Engineer: The target is L-2-amino-thiazoline-4-carboxylic acid hydrolase from the Asgard group, possibly just one domain. Its sequence: MKKEEYSKDTIEISYFDFLKEVYSGRIELIREMERVFGKDAVHNTIERYYEQRSVSSSSKMMEQEEPISTIEDFRTFLLKIDERPFMQKTMITEHPESDGKTVHRVVKQCMWADVFKELDASDIGDIMLCKTDFATASVFHPNVKLTRSKTLMAGDDCCDFIYSWEE

Our 80-residue starting minibinder: MKKKVTRKELIKAAVAKVEEWVEENGNKEAGIMALEAAYIAYQISYYGMPKNDDDVVPDDAEELYQDVLDLIDEMLEAAE

A model of the two together, with the target as the first chain:
């Protein structure tokens, strides 16, 4: 069968099932590395690796965005991201009122947290995804700092993002 | 008929190969990073669009195993 014949056909798979397939392989590799090299060494190394990847991809994304100069610019940017159809289909978010020096974002449901919990790999999901949020905050603007005390990945009832503008 | 290499077998072989390198070079971090990066590249090749007939993901276990190991060797050499 030629490539052109495949490209005209489609198969139906939920994005949730697709993510399970993709991440199950990465989780299996990481678990084998844990067995051979030790959990702490693996987790410390891949945490640095995924942080670097997230910073790189976020930096490329910001090249196509208008510069963020104020906390209000940052609030608008986050709302824009959360209003994209893909984000609305994969997360449930709330944007509580800001006090002029902070932007608050609350995630009530997250497809990635559901995937990693189903795969019994929330520790890996935290490293691959959630922990990278702290470093990417500074990519949006040097004054943006993130604090977050709860995550769905860790079993909490939400992710409580609090971004501050610190000059 | 040739048996296809399972994902589990490929992963175990790749990790064992890097374990030998780490024992010789004392750089566990580089070995772990090479494995992680090589597997992501493999997944992109497996789930991504084919480049052309010569670049299709191999069905044969030996070819798949060798492609992953070659990538790992390139990354480890860069870390030396």
């Amino acid at each position: 069968m030629k490539k052109e014949e495949y490209s005209k056909d489609t198969i139906e798979i939920s994005y949730f099932d697709f993510l399970k397939e993709v991440y199950s392989g990465r989780i299996e590799l990481i678990r084998e590395m844990e067995r051979v090299f030790g959990k702490d060494a693996v987790h410390n190394t891949i945490e640095r690796y995924y942080e670097q990847r997230s910073v790189s991809s976020s930096s490329k994304m910001m090249e196509q965005e208008e510069p963020i100069s104020t906390i209000e610019d940052f609030r608008t940017f986050l709302l824009k991201i959360d209003e994209r159809p893909f984000m609305q289909k994969t997360m449930i978010t709330e944007h509580p009122e800001s006090d002029g020096k902070t932007v608050h974002r609350v995630v009530k449901q997250c497809m990635w947290a559901d995937v990693f919990k189903e795969l019994d790999a929330s520790d890996i999901g935290d490293i691959m995804l959630c922990k990278t949020d702290f470093a990417t905050a500074s990519v949006f603007h040097p004054n943006v700092k993130l604090t977050r005390s709860k995550t769905l990945m860790a079993g909490d009832d939400c992710c409580d993002f609090i971004y501050s503008w610190e000059e | 008929m040739k048996k296809k290499v399972t994902r589990k077998e490929l992963i175990k072989a790749a990790v064992a190969k890097v374990e030998e390198w780490v024992e010789e070079n004392g750089n566990k971090e580089a070995g772990i990073m090479a494995l992680e990066a090589a597997y992501i590249a493999y997944q992109i090749s497996y789930y991504g669009m084919p480049k052309n007939d010569d670049d299709v993901v191999p069905d044969d276990a030996e070819e798949l195993y060798q492609d992953v190991l070659d990538l790992i060797d390139e990354m480890l050499e860069a870390a030396e």

Where does it sit?

Analyst: Its first two helices lie against a helical site that mixes hydrophobic residues, such as the target's Leu29 and Phe37, with charged ones, such as Arg26 and Arg48. Every structure and binding effect here is computed, not measured.

Engineer: The binder's Glu29, in helix 2, forms a salt bridge with the target's Arg48. Quick sanity check on E29Y: gain, loss, or wash?

Analyst: A large predicted loss, with no reliable placement on the target. Tyrosine probably cannot replace the charge pairing. The start remains the incumbent, our best so far.

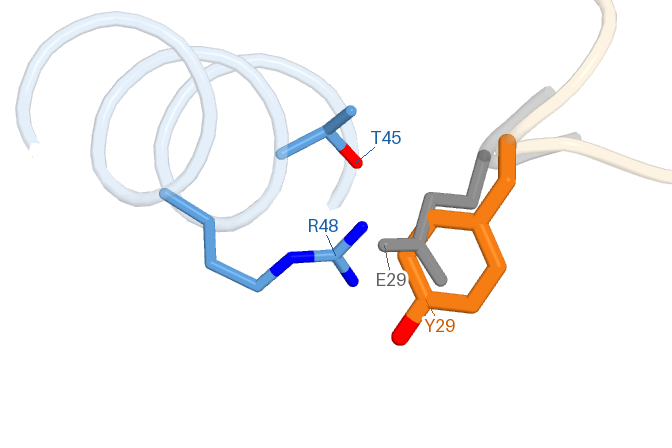
E29Y overlaid on the earlier pose near the target's Thr45 and Arg48, with the old side chain gray, the new orange and target residues blue. Each close-up shows one of several predicted models, with close polar atoms joined by dashes; only those that persist from model to model count as bonds in the text.

Engineer: The binder's loop residue Lys51 and helix 3 residue Tyr65 make no lasting target contact. Hypothetically, would K51I plus Y65E make binding worse or better?

Analyst: Better, by prediction. Neither replacement engages the target, so contacts don't explain it, and neither edit can claim sole credit. Both carry forward in the new incumbent.

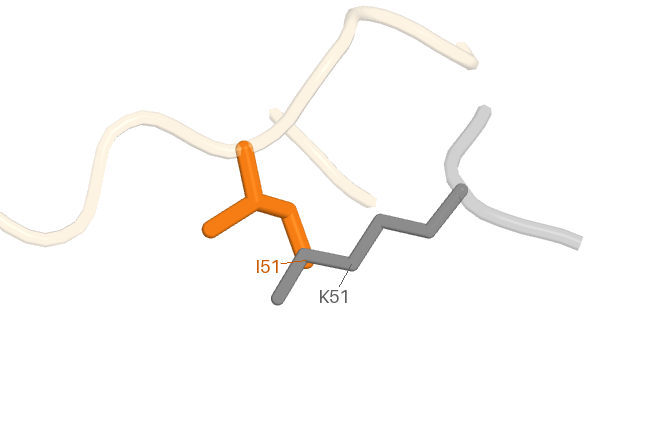
K51I, with the old binder overlaid on the new pose and no target residue close enough to draw.

Engineer: Gln43, in binder helix 2, hydrogen-bonds to the target's Arg26 and Val22 backbone. Would Q43I be a step backward?

Analyst: Yes, predicted binding worsens sharply. Isoleucine holds no target contact, and binder residues 36 and 37 lose some packing. The glutamine's amide likely anchors this end of the helix.

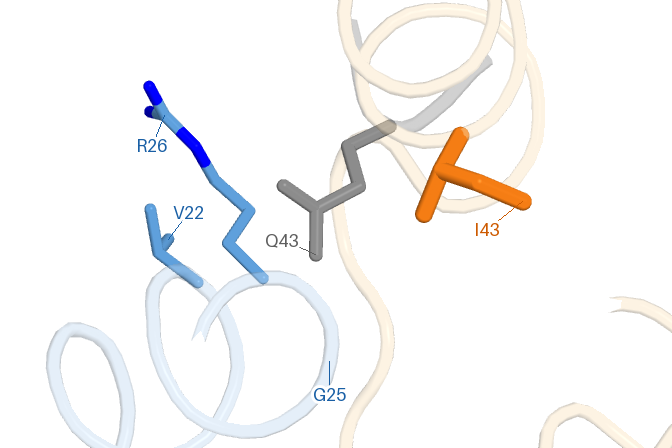
Q43I with the target's Val22, Gly25 and Arg26.

Engineer: The binder's own Val22, in helix 1, rests against the target's Phe37. Is V22R a gain, loss, or wash?

Analyst: A heavy computed loss, leaving the docking uncertain. A long, charged side chain probably fits this hydrophobic contact poorly.

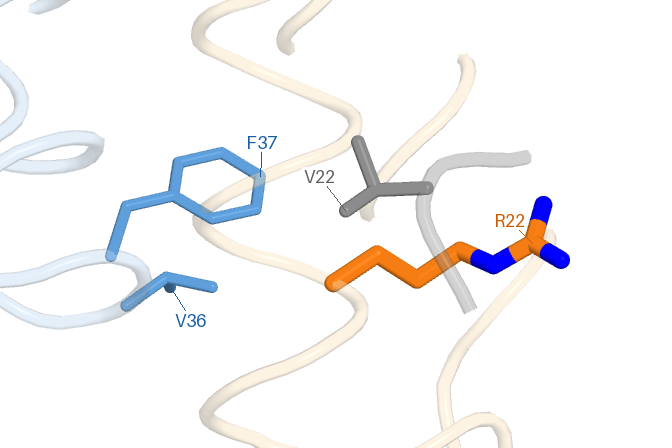
V22R overlaid on the earlier pose near the target's Val36 and Phe37.

Engineer: Take that valine again, plus Tyr47 in binder helix 2, which contacts the target's Phe18, Glu21 and Val22 and hydrogen-bonds to Glu21. Would V22F with Y47L be worse or better?

Analyst: Much worse, as modelled, with no dependable binding position. Added bulk at 22 or the missing hydroxyl and ring at 47 could be responsible.

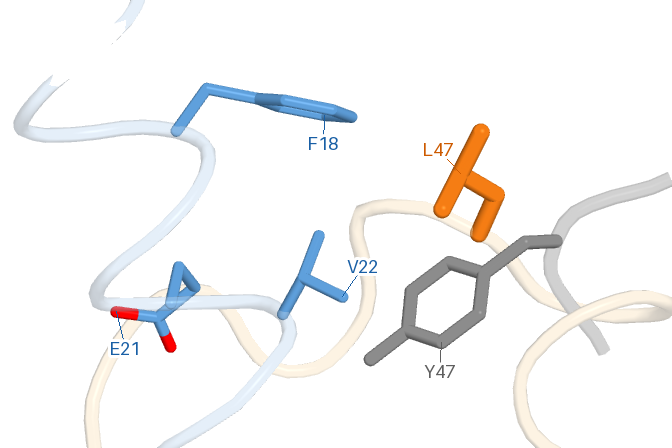
Y47L with the target's Phe18, Glu21 and Val22.

Engineer: The binder's loop residue Val56 just grazes the target's Arg53. Is V56T a step backward?

Analyst: Yes, a big one in the prediction. Threonine loses that touch, but so faint a contact hardly explains the drop.

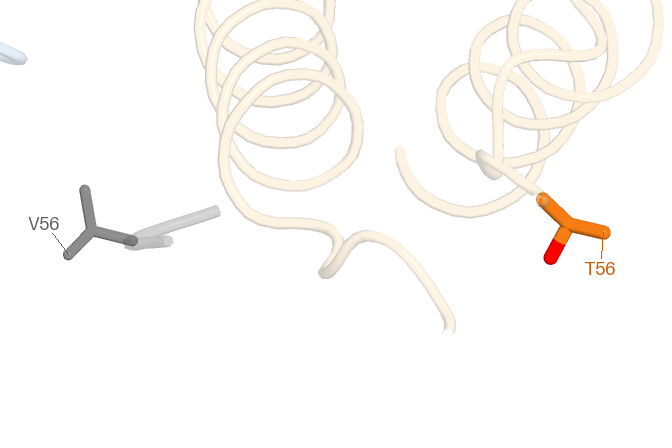
V56T, with the old binder overlaid on the new pose and no target residue within drawing range.

Engineer: Val15, in binder helix 1, lies against the target's Glu32 and Val36. Quick check on V15I, paired with V56A at that loop valine: gain, loss, or wash?

Analyst: A predicted loss. Ile15 additionally reaches the target's Leu29 and Met33, Ala56 still brushes Arg53, and the binder's Glu29 gains packing against Arg48. Extra contacts need not mean a better fit, and the cause is unclear.

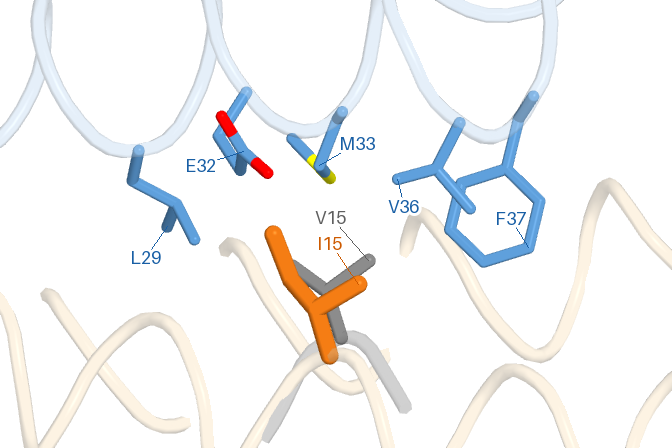
V15I with the target's Leu29, Glu32, Met33, Val36 and Phe37.

Engineer: Ile32, in binder helix 2, nestles among the target's Met33, Phe37, Ala41, Val42 and Thr45. Would I32N, with E29Y at the Arg48 salt bridge, make things worse or better?

Analyst: Far worse, computationally, and no trustworthy complex emerges. A polar amide likely suits that greasy patch badly, but E29Y alone is already very costly, so I32N's share is unknown.

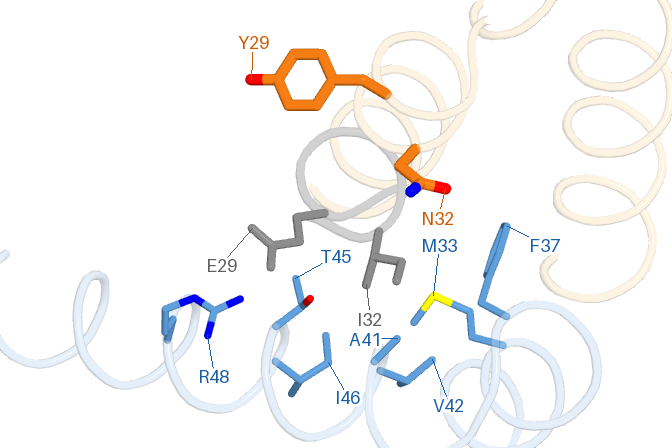
I32N and E29Y overlaid on the earlier pose near target residues including Met33, Phe37, Thr45 and Arg48.

Engineer: Lys28, in binder helix 2, leans on the target's Phe37 and hydrogen-bonds to its backbone. The binder's Val22 touches the same residue. Would V22F with K28M set us back?

Analyst: Yes, expected binding falls steeply. Met28 contacts the target's Phe37 and Ala41 without the hydrogen bond, while Phe22 only skims Phe37. Either could matter, though every mutant enlarging position 22 so far suffers, suggesting limited room.

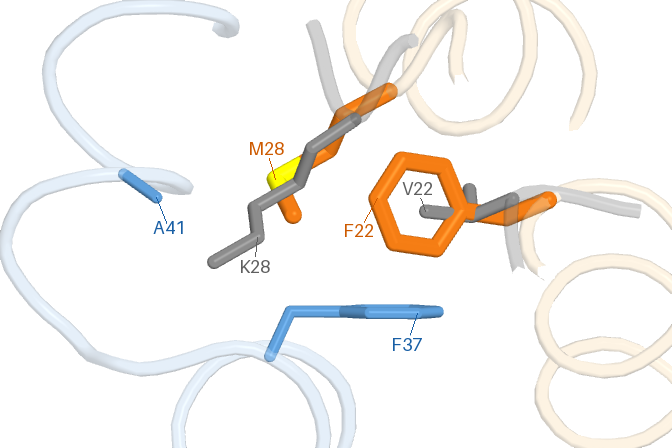
K28M and V22F with the target's Phe37 and Ala41.

Engineer: Now Y47L alone, at the tyrosine meeting the target's Phe18, Glu21 and Val22. Gain, loss, or wash?

Analyst: A large modelled loss. Leucine keeps no stable target contact, so the ring's reach and the hydroxyl's bond to Glu21 probably matter. This edit could account for the earlier result with V22F.

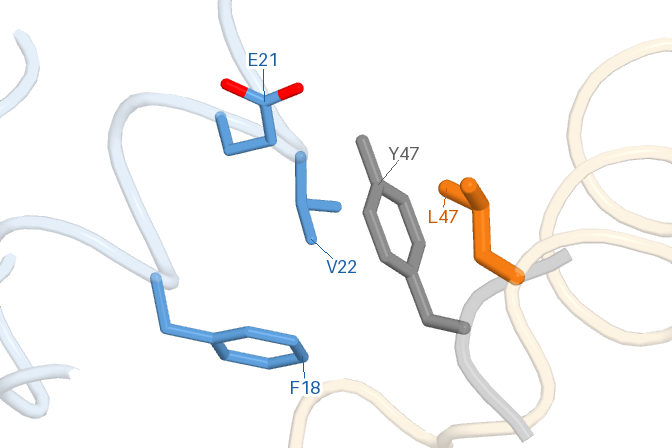
Y47L beside the target's Phe18, Glu21 and Val22.

Engineer: Ile11, in binder helix 1, sits against the target's Glu28, Leu29 and Glu32. Hypothetically, is I11R worse or better?

Analyst: Predicted to be much worse, with no well-defined pose. Despite the nearby glutamates, this spot seems to want nonpolar packing against Leu29 and their carbon chains.

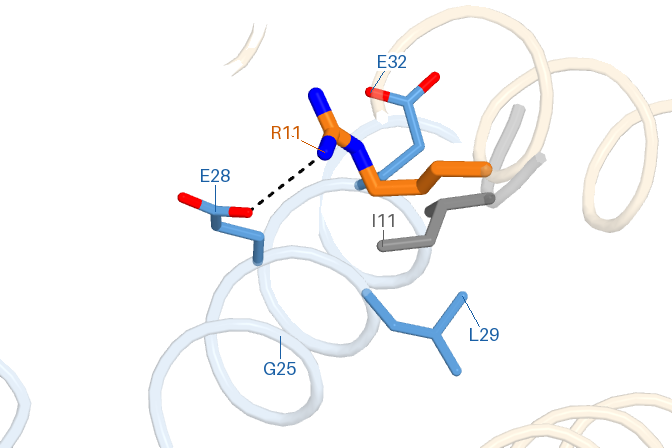
I11R overlaid on the earlier pose near the target's Gly25, Glu28, Leu29 and Glu32.

Engineer: In binder helix 2, Met33 contacts the target's Thr45 and Tyr49, while Ile40 contacts Arg26, Tyr49, Tyr50 and Arg53. Would M33S with I40D be a step backward?

Analyst: Yes, computed binding worsens. Asp40 forms salt bridges with both arginines and hydrogen-bonds to Tyr49, but Ser33 hardly reaches its partners, and the binder's Gln43 loses its backbone bond. The new polar links apparently don't repay what is lost.

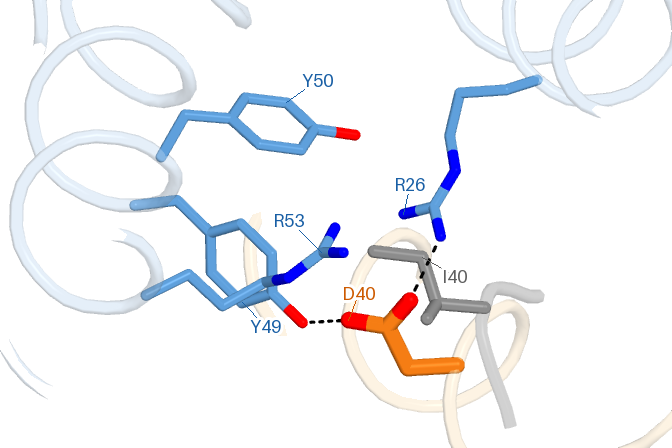
I40D with the target's Arg26, Tyr49, Tyr50 and Arg53.

Engineer: Tyr39, in binder helix 2, covers the target's Gly25, Arg26 and Leu29, and the binder's Glu29 meets Thr45 and Arg48. E29L with Y39F: gain, loss, or wash?

Analyst: A severe predicted loss. Of those target partners, position 29 keeps only Thr45 and Phe39 only Leu29. The binder shifts, and its Gln43 loses both hydrogen bonds. The missing salt bridge is again a suspect, but Y39F may contribute.

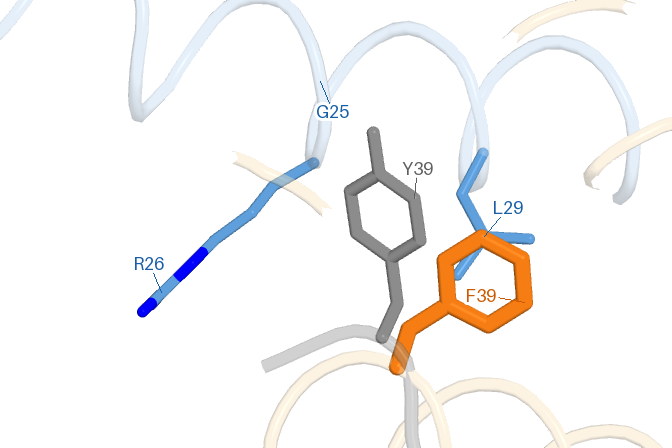
Y39F with the target's Gly25, Arg26 and Leu29.

Engineer: Back to the binder's Ile11, against the target's Glu28, Leu29 and Glu32. Would I11V be worse or better?

Analyst: Worse in the prediction, though less so than arginine. Valine keeps the same partners but, one carbon smaller, probably fills the space less well.

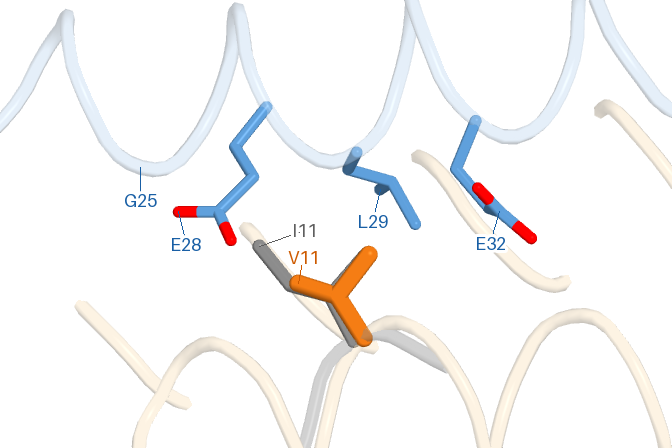
I11V with the target's Gly25, Glu28, Leu29 and Glu32.

Engineer: Val18, in binder helix 1, adjoins the target's Phe37, while the loop's Asp53 has no consistent target partner. Is V18F with D53H a step backward?

Analyst: Yes, modelled binding weakens. Phe18 makes only glancing contact with Phe37, and His53 finds no partner. The ring may fit awkwardly, but the edits can't be separated.

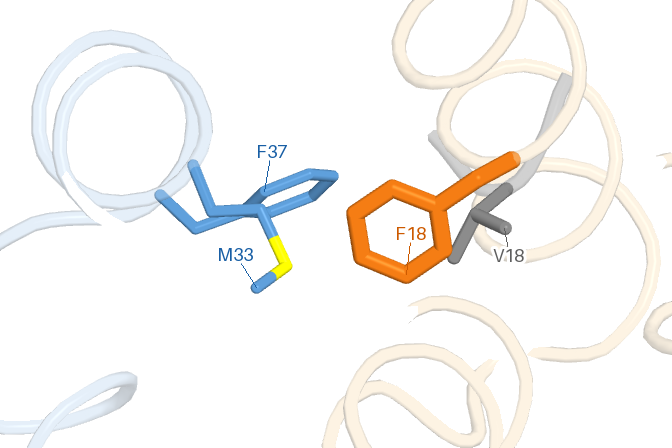
V18F with the target's Met33 and Phe37.

Engineer: Glu36, in binder helix 2, touches the target's Ile30, Tyr49 and Tyr50, hydrogen-bonding to Tyr50. Quick sanity check on E36L: gain, loss, or wash?

Analyst: A predicted gain, so it joins the incumbent. Leucine settles against the target's Arg26, Ile46, Tyr49 and Tyr50, probably sparing the cost of burying a charge. The binder's Ile40 loses Tyr50, but its loop engages: Asp53 pairs with the target's Lys60, Asp54 hydrogen-bonds to Ser56, and Val56 packs against Arg53.

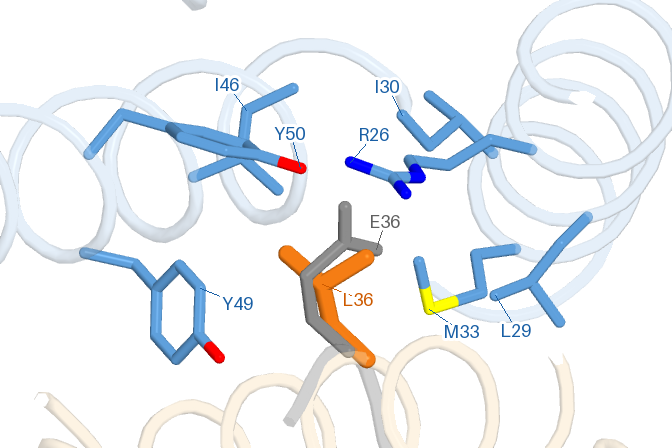
E36L with the target's Arg26, Leu29, Ile30, Met33, Ile46, Tyr49 and Tyr50.

Engineer: Which design comes out best?

Analyst: The one carrying E36L, K51I and Y65E, predicted to bind far better than the start, with a confidently modelled interface: MKKKVTRKELIKAAVAKVEEWVEENGNKEAGIMALLAAYIAYQISYYGMPINDDDVVPDDAEELEQDVLDLIDEMLEAAE

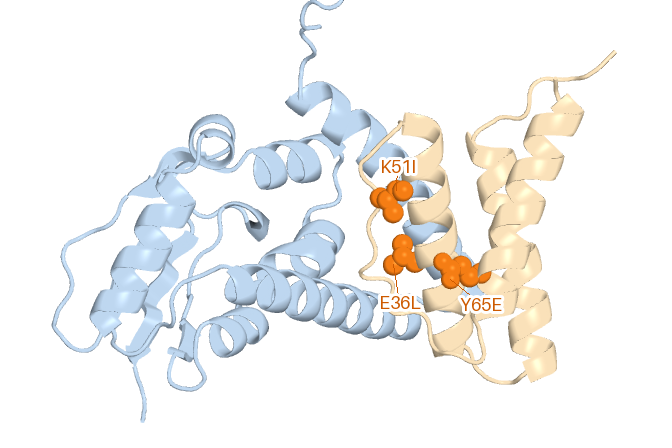
The final complex, with the target pale blue, the binder pale orange and side chains differing from the start as orange spheres.

Engineer: So what does this target want?

Analyst: The predictions favor snug hydrophobic packing framed by polar anchors. On the binder, that means isoleucine at 11 against the target's Leu29, and leucine at 36 against its Tyr49 and Tyr50. Compact valines at 15, 18 and 22 and nonpolar residues at 32, 33 and 40 also look preferable, though that evidence comes mostly from paired edits.

For anchors, they favor the binder's Glu29 facing the target's Arg48, Gln43 bonding to Arg26 and the Val22 backbone, and Tyr47 reaching Glu21. The binder's Lys28, Tyr39 and Val56 look worth keeping too, as does its Arg7, unedited here, which pairs with the target's Glu28.

They disfavor arginine at binder positions 11 and 22, extra bulk beside the target's Phe37, and swapping those anchors for hydrophobic side chains.